Designing a Minibinder for a Type III Secretion Protein

An arginine on one of the target's helices marks this site, which also takes in neighbouring strands and a long loop near the C-terminus. The target is a type III secretion protein from Pseudomonadaceae, or possibly one domain of it, and the binder has 77 residues. All structures and binding outcomes here are computer predictions, not measurements.

Target sequence: MTSYRHDDAFNILRPFRHAAIWFFAWLALAQPAQATSDPDWFAQPYRYRVIDQDVRNVLAEFGRNLNVPVILSARVKGRVRGDIQAPDAGAFLKRISTAAGLTWYLKGDAIVVDSAAELASRSFNVGPFDSDALDHLLATLRHGTGVGARLDERRATLNVSGPPGYIAHVQQRLDSLRGSPGRAPSIGVRVFRGGADTEVVSNRS

Starting binder: MDKFNLEFEFEDGGKYLSYTILDIEFNEDMDNFAWATYEVEYEDKDGEIKTIEVEMVLFFEDGKVVEAYVEIVTDLD

Here is the predicted structure of the unmutated complex.
Amino acid sequence: MTSYRHDDAFNILRPFRHAAIWFFAWLALAQPAQATSDPDWFAQPYRYRVIDQDVRNVLAEFGRNLNVPVILSARVKGRVRGDIQAPDAGAFLKRISTAAGLTWYLKGDAIVVDSAAELASRSFNVGPFDSDALDHLLATLRHGTGVGARLDERRATLNVSGPPGYIAHVQQRLDSLRGSPGRAPSIGVRVFRGGADTEVVSNRS
Amino acid sequence: MDKFNLEFEFEDGGKYLSYTILDIEFNEDMDNFAWATYEVEYEDKDGEIKTIEVEMVLFFEDGKVVEAYVEIVTDLD
């Protein structure tokens, strides 16, 4: 299950004569199974048309229609206008996110949506980590809109960009690889007028 | 039912009073999350009793809610 060879082969461009034959063989062998980190819903047909609708309602219905939990931060607000539709759920989520100025990423099986208004960047030292664990982490970080994680192998750093929640998520994933999982004690919920809001998980000291 | 008990806080200074669970919908294939609808009663800053409907996603570990996220808030007044 090492996808290293297949991915590296696609980065090499050569004259058509030999590269074309080799490239076709690689494409045939580089099956969609290497994208097994794709969520089950990602390629499902999604027949939903948005003309003018509250974006939180659009995204909540998206989650219910696909049977997927969607987590909406407080900063997710506004209306989606225009004739928006897409052939599949992944494309629909990307178009809605782009139109509403949002980011999204995966946290486990959940879709986490946040505003694109306050993007940040951070570099993480990943030199101590096992390469297979990093490859798995990077595969899970591949999906999203308005977020990014890029490995600089020479400096052994992971360069991450996105809303603060995304950066915190990547931090938590790296902390878990070090063996320092968190604990969730009690649950508090905050309600903001004008929209549903941010989960508050009380970590009492 | 203690496993669905939540505390509500209001940014605008409202005083939480009570809740009633209107609906909980579990996924047939996965039992680690549910959609829930709560009816929440609170006292606003002017002392008026208000009722809202809060649609949420709940996540479970070992039969306990460990995360809760609000999706939609609807005023019922």

The binder's fourth strand meets target Arg56 and Ile71, its second strand covers target Asn67 and Pro69, and its N-terminal loop runs alongside target Val189 to Phe192. Every mutation is in the binder, and each variant is made from, and compared with, the best design so far.

1. How does N5D alter the way the binder recognises the target? Prediction: recognition is essentially unchanged. Binder Asn5, in the N-terminal loop, has no steady contact. The pose shifts with aspartate, but it only grazes target Asn203, Arg204 and Ser205, so its charge probably counts for little. The starting design stays.

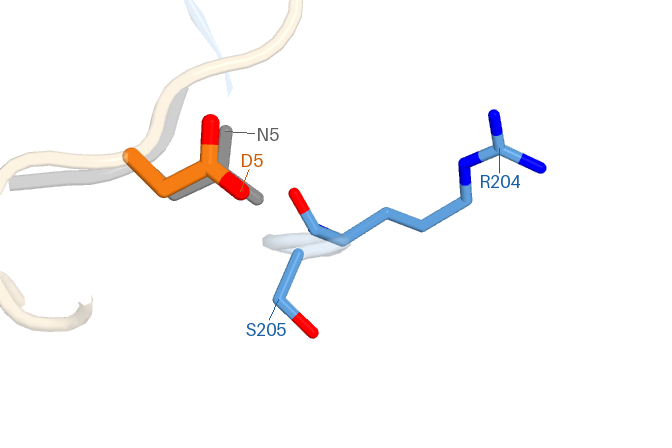
N5D near target Arg204 and Ser205, with the old binder laid onto the new pose; old side chains are gray, new ones orange and target residues blue. These views use one predicted model apiece and draw its polar contacts as dashes; the text follows the consensus of the predictions, so the two can differ.

2. Is the F59Y, E71Q, V73I variant a gain or a loss for binding? Prediction: seemingly a wash. On the fourth strand, binder Gln71 adds a hydrogen bond to the backbone of target Val70, and Ile73 reaches target Ala196 as well as Val191. On the third, binder Tyr59 keeps target Pro69 but loses Ile71 and Ala110. The salt bridge from binder Glu67 to target Lys107 also goes. Gains and losses may cancel, and nothing is kept.

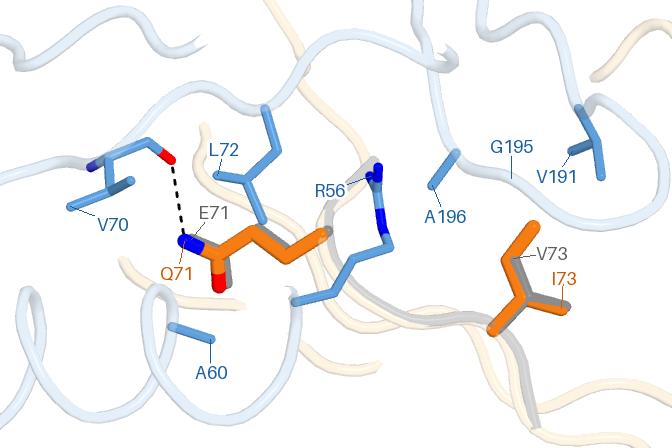
E71Q and V73I among target Arg56, Ala60, Val70, Val191 and Ala196.

3. What is the expected binding outcome of E9V, V66M and Y69N? Prediction: greatly diminished binding, with no reliable pose. Binder Glu9 pairs backbone to backbone with target Val189 and Val191. On the fourth strand, Val66 is peripheral, while Tyr69 rests against target Ile71. Losing that ring may hurt, but any of the three could be responsible.

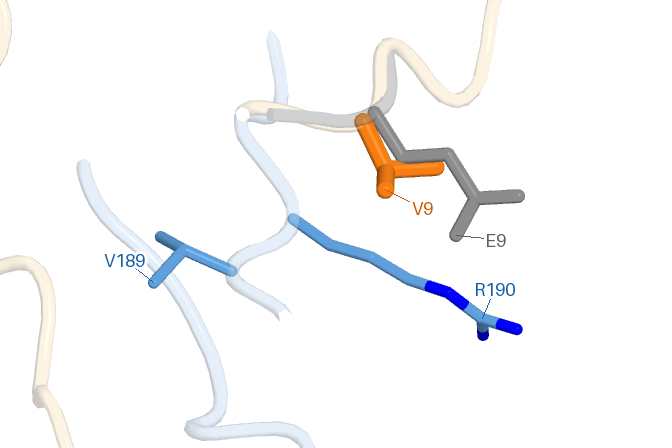
E9V overlaid on the earlier pose, beside target Val189 and Arg190.

4. How does F33M alter recognition? Prediction: it worsens sharply, and the binder's placement becomes uncertain. Binder Phe33, on the second strand, lies against target Pro69. Aromatic faces stack well on proline rings, and flexible methionine is probably a poor substitute.

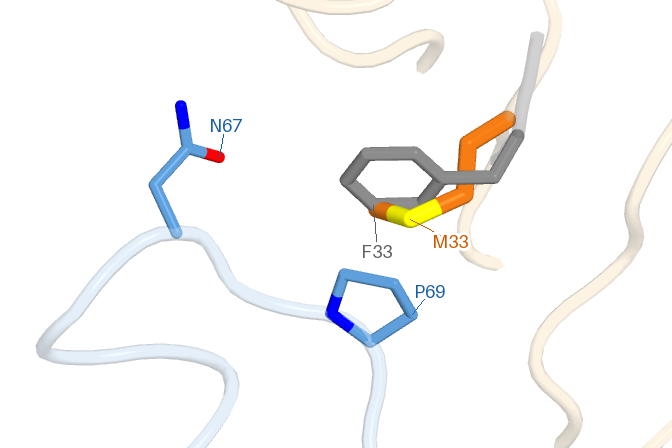
F33M overlaid on the earlier pose, beside target Asn67 and Pro69.

5. Would you call E71D a gain or a loss? Prediction: seemingly a large loss, leaving no dependable pose. Binder Glu71 contacts target Ala60 and hydrogen-bonds through its backbone to target Arg56. Aspartate has the same charge but is one carbon shorter and less suited to strands, so reach or backbone shape may be the trouble.

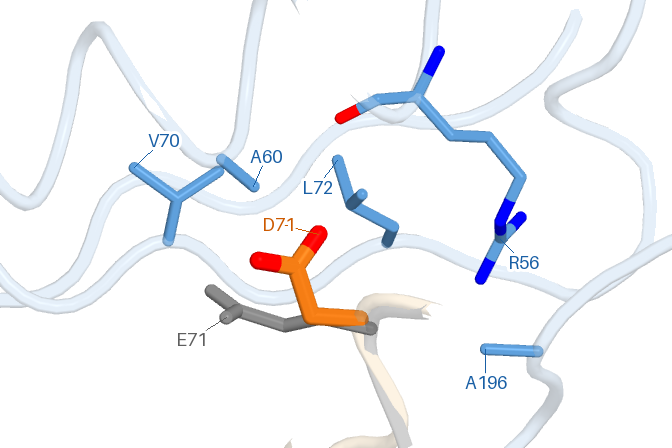
E71D overlaid on the earlier pose, near target Arg56, Ala60 and Val70.

6. What is expected of N27M, Y69L and I72V? Prediction: much weaker binding, without a settled pose. Binder Asn27, in a loop, hydrogen-bonds to target Asn67, which methionine is ill equipped to do. Leucine removes the ring lying on target Ile71, and valine shortens the side chain against target Arg56 and Asn57. The effects cannot be separated.

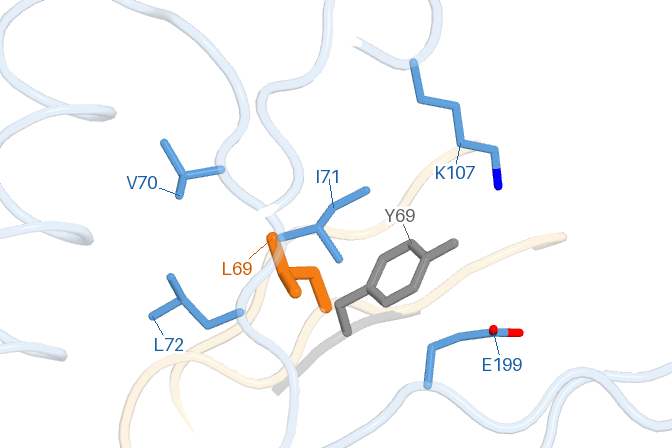
Y69L overlaid on the earlier pose, near target Ile71 and Lys107.

7. How do L6M, F10Y and N27Q alter recognition? Prediction: it worsens greatly, and no convincing pose emerges. Binder Leu6 and Phe10 touch target Val189 and Val191. The added hydroxyl may suit that greasy surface poorly, or the longer glutamine may miss the hydrogen bond to target Asn67, but neither is tested alone.

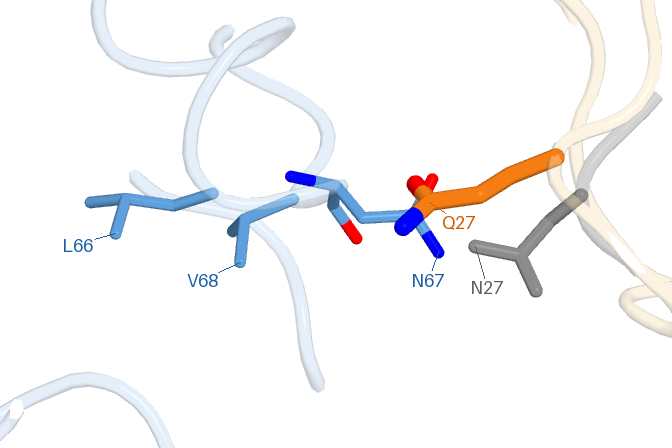
N27Q overlaid on the earlier pose, beside target Leu66, Asn67 and Val68.

8. Is F33I a gain or a loss? Prediction: seemingly a heavy loss, with the pose unresolved. Isoleucine is hydrophobic but, like methionine, offers target Pro69 no flat face. Both results suggest that this position needs a ring.

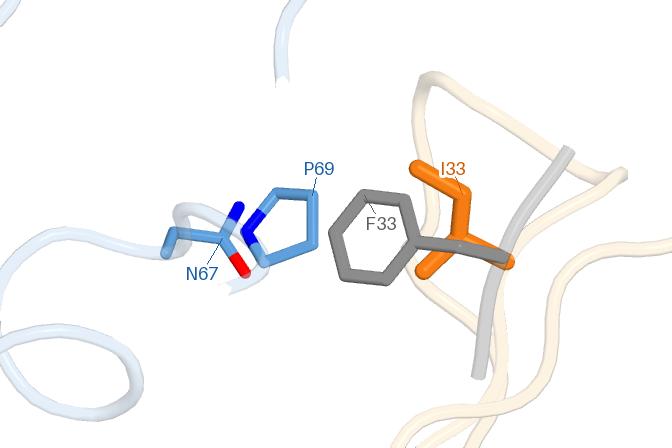
F33I overlaid on the earlier pose, beside target Asn67 and Pro69.

9. What is the expected outcome of L6I, E11H and F33W? Prediction: probably improved binding. Binder Trp33 spreads across target Asn67, Val68 and Pro69, where phenylalanine covers only the proline. In the N-terminal loop, His11 retains target Phe192 and adds a hydrogen bond to Asp197, an acid that glutamate would tend to repel. Binder Ile6 loses steady contact with target Val189, while Tyr69 picks up target Thr198. The credit cannot be divided, and all three mutations enter the best design so far.

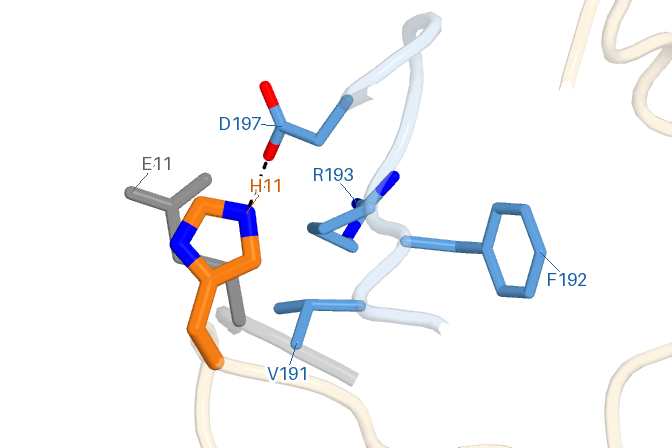
E11H beside target Phe192 and Asp197.

10. How do F10L, E67N and A68D alter recognition? Prediction: it deteriorates badly, leaving no trustworthy pose. In this design binder Phe10 only brushes target Val191, and fourth-strand Glu67 and Ala68 skim the long loop. These light contacts do not explain the result, though an aspartate near target Glu199 could be unfavourable.

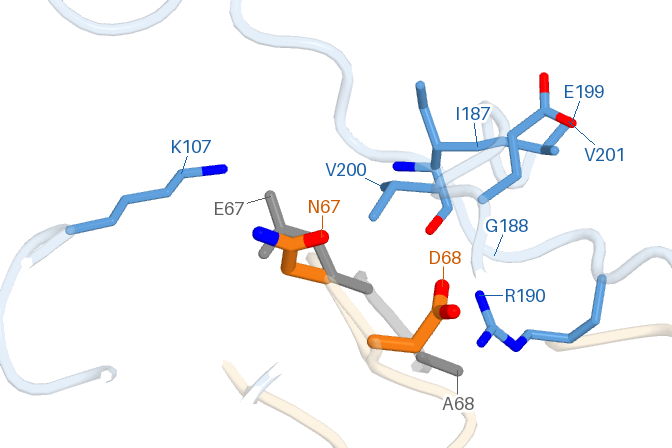
A68D and E67N overlaid on the earlier pose, near target Lys107, Ile187 and Glu199.

11. Does I72T count as a gain or a loss? Prediction: seemingly a large loss, with no clear placement. Binder Ile72 leans on Arg56 and Asn57 of the target helix. Threonine is also branched, but it is smaller and polar, and probably covers them less well.

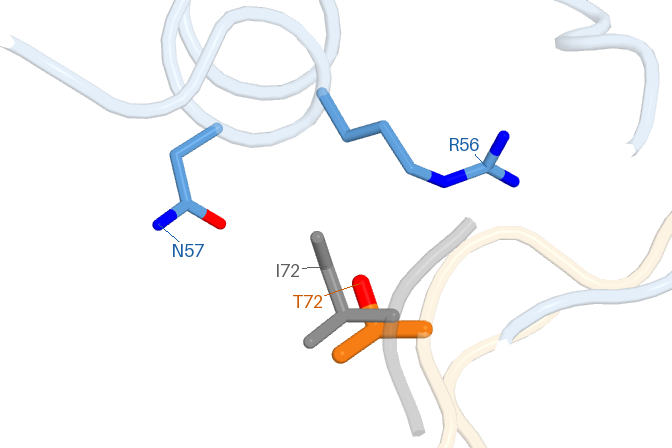
I72T overlaid on the earlier pose, beside target Arg56 and Asn57.

12. What should we expect from E9D, E25Y and E67I? Prediction: greatly diminished binding and no reliable pose. Binder Glu9 and Glu67 make only glancing contacts here, but first-strand Glu25 forms a salt bridge with target Arg64. Tyrosine cannot supply that charge, a plausible but unisolated cause.

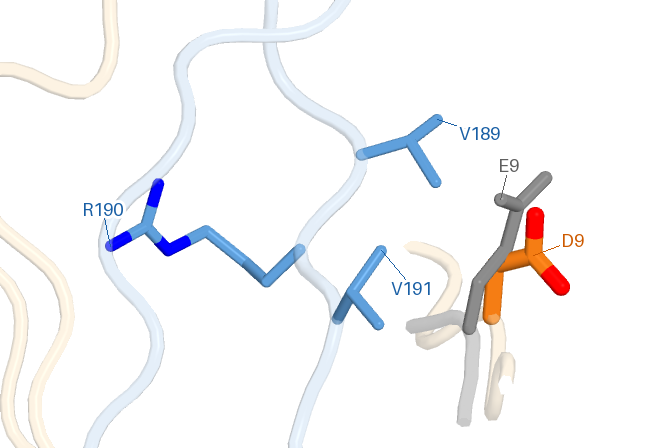
E9D overlaid on the earlier pose, beside target Val189, Arg190 and Val191.

13. How does E71P alter recognition? Prediction: it worsens sharply, and the pose is undetermined. Proline constrains the backbone and removes its amide hydrogen, which probably distorts the strand just where binder Glu71 meets target Arg56 and Ala60.

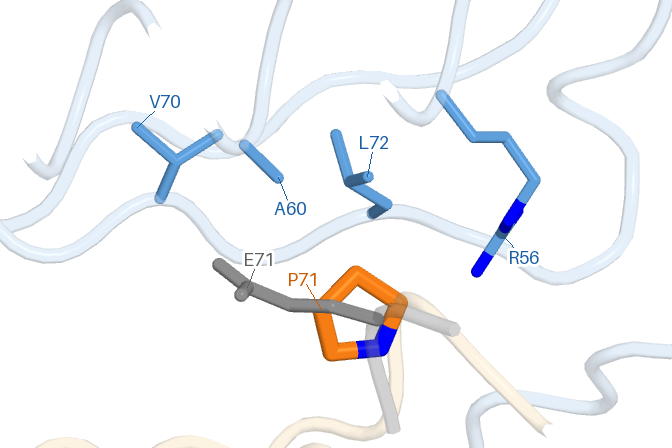
E71P overlaid on the earlier pose, near target Arg56 and Ala60.

14. Is the V66I, Y69I, D75Y variant a gain or a loss? Prediction: seemingly a severe loss, without a credible pose. Of these fourth-strand residues, Val66 hardly meets the target and Asp75 has no steady contact in this design. Tyr69 spans target Ile71, Thr198 and Val200, so its ring is again a suspect, though not proven responsible.

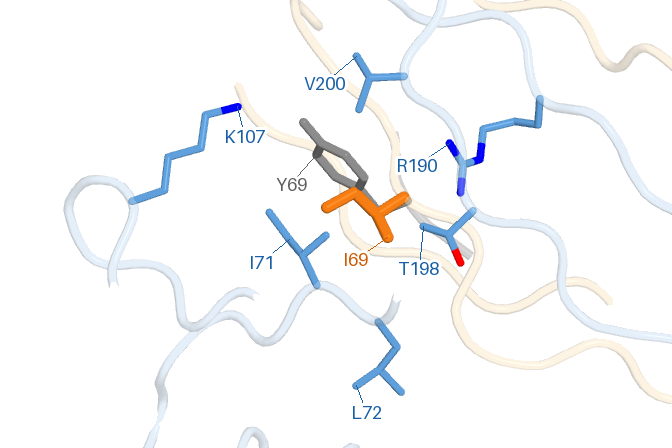
Y69I overlaid on the earlier pose, near target Ile71, Thr198 and Val200.

15. What is the expected outcome of E7Y, V66L and V73Y? Prediction: far weaker binding, with placement uncertain. Binder Glu7 and Val66 only graze the target's long loop, whereas Val73 sits against target Gly195. A bulky tyrosine might crowd that spot, but the contacts do not settle the cause.

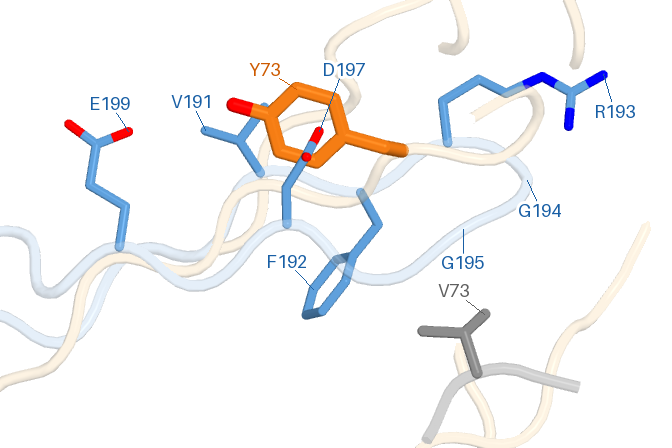
V73Y overlaid on the earlier pose, near target Val191, Arg193 and Gly195.

16. How does E71Q alone alter recognition? Prediction: recognition improves. Binder Gln71 keeps the contacts with target Arg56 and Ala60, reaches target Leu72, and hydrogen-bonds to the backbone of target Val70. Its amide retains glutamate's length and can donate a hydrogen bond, which may explain the gain. The pose shifts, and binder Tyr69 lets go of target Thr198. In variant 2, the companion mutations or the different background may mask this benefit. E71Q joins the best design so far.

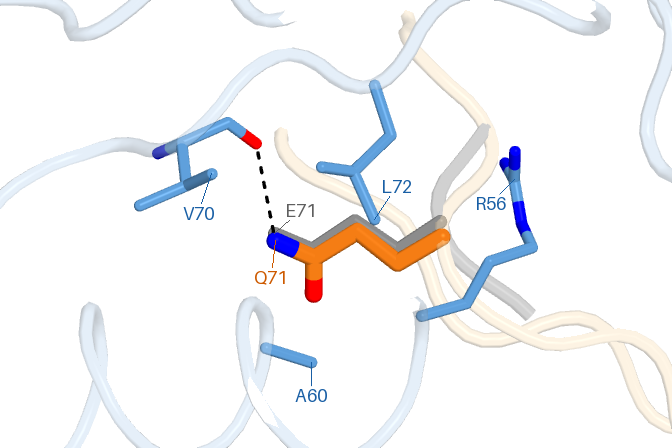
E71Q among target Arg56, Ala60, Val70 and Leu72.

17. With Gln71 in place, is I72T a gain or a loss? Prediction: seemingly a loss, though milder than before. Binder Ile72 now covers target Arg56, Asn57 and Ala60, and threonine keeps only Asn57. In the shifted pose, binder Phe10 and His11 gain target Val191 and Arg190, but binder Lys50 comes close to the similarly charged target Arg193. Reduced coverage of the helix fits both threonine results, and Ile72 stays.

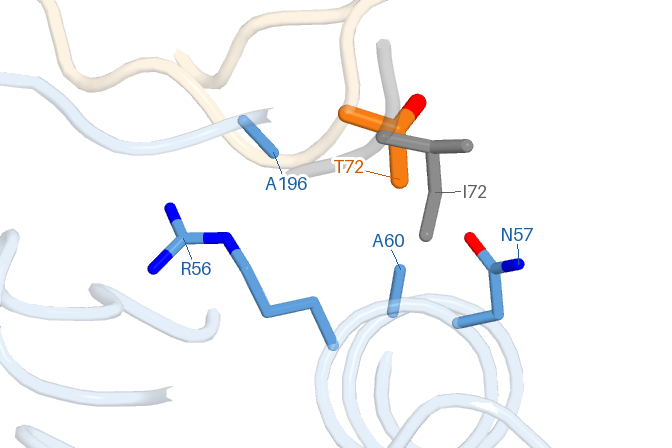
I72T near target Arg56, Asn57 and Ala60.

18. What is the expected binding outcome of Y69H? Prediction: probably unchanged binding. The pose shifts, but histidine still rests on target Ile71, suggesting that a smaller ring can do the job. Binder Tyr69 is retained.

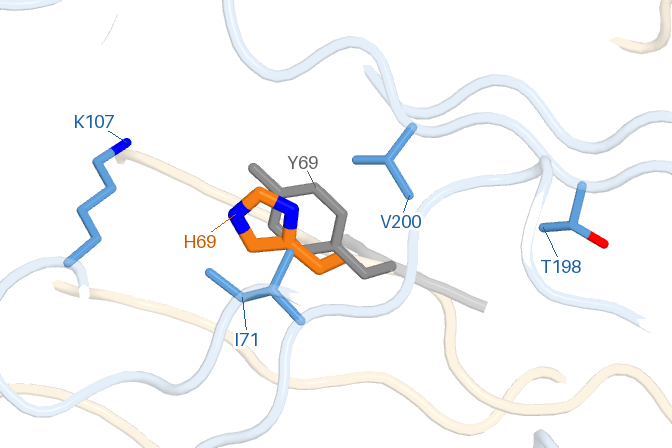
Y69H near target Ile71, Lys107, Thr198 and Val200.

The best design overall is variant 16, which carries L6I, E11H, F33W and E71Q. It is predicted to bind far better than the starting design, with a confidently modelled interface.

Final binder: MDKFNIEFEFHDGGKYLSYTILDIEFNEDMDNWAWATYEVEYEDKDGEIKTIEVEMVLFFEDGKVVEAYVQIVTDLD

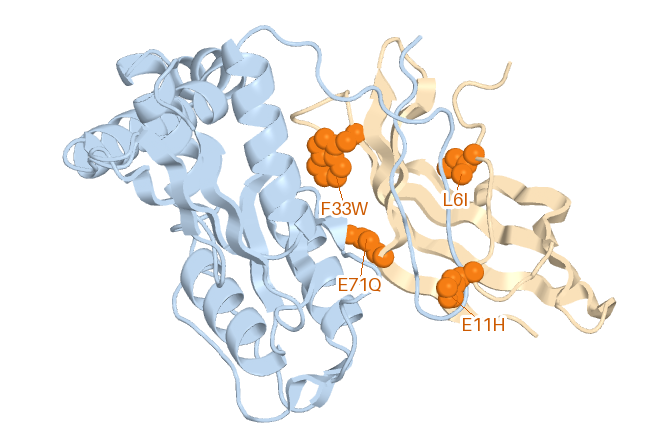
The final complex, with the target pale blue, the binder pale orange and the side chains that differ from the start as orange spheres.

What does this target want from a binder? The predictions favor an aromatic ring at binder position 33, over target Pro69, with tryptophan giving the broadest coverage. They favor glutamine at 71, reaching the backbone of target Val70, and isoleucine at 72, against the helix bearing target Arg56. Tyrosine and histidine serve about equally at 69, on target Ile71.

The final model has further contacts whose individual worth is untested. Binder Phe59 covers target Pro69 and Ile71, Trp35 covers target Arg64 and Asn67, and His11 meets target Phe192. Small hydrophobic residues at binder positions 6, 65, 68 and 70 meet target Val189 and Val191. Binder Glu9, Glu25 and Asp75 pair with target Arg190, Arg64 and Arg193, respectively.

The predictions argue against methionine or isoleucine at 33, aspartate or proline at 71, and threonine at 72. Removing the ring at 69 or the acid at 25 also looks risky, though that evidence comes only from combined mutations.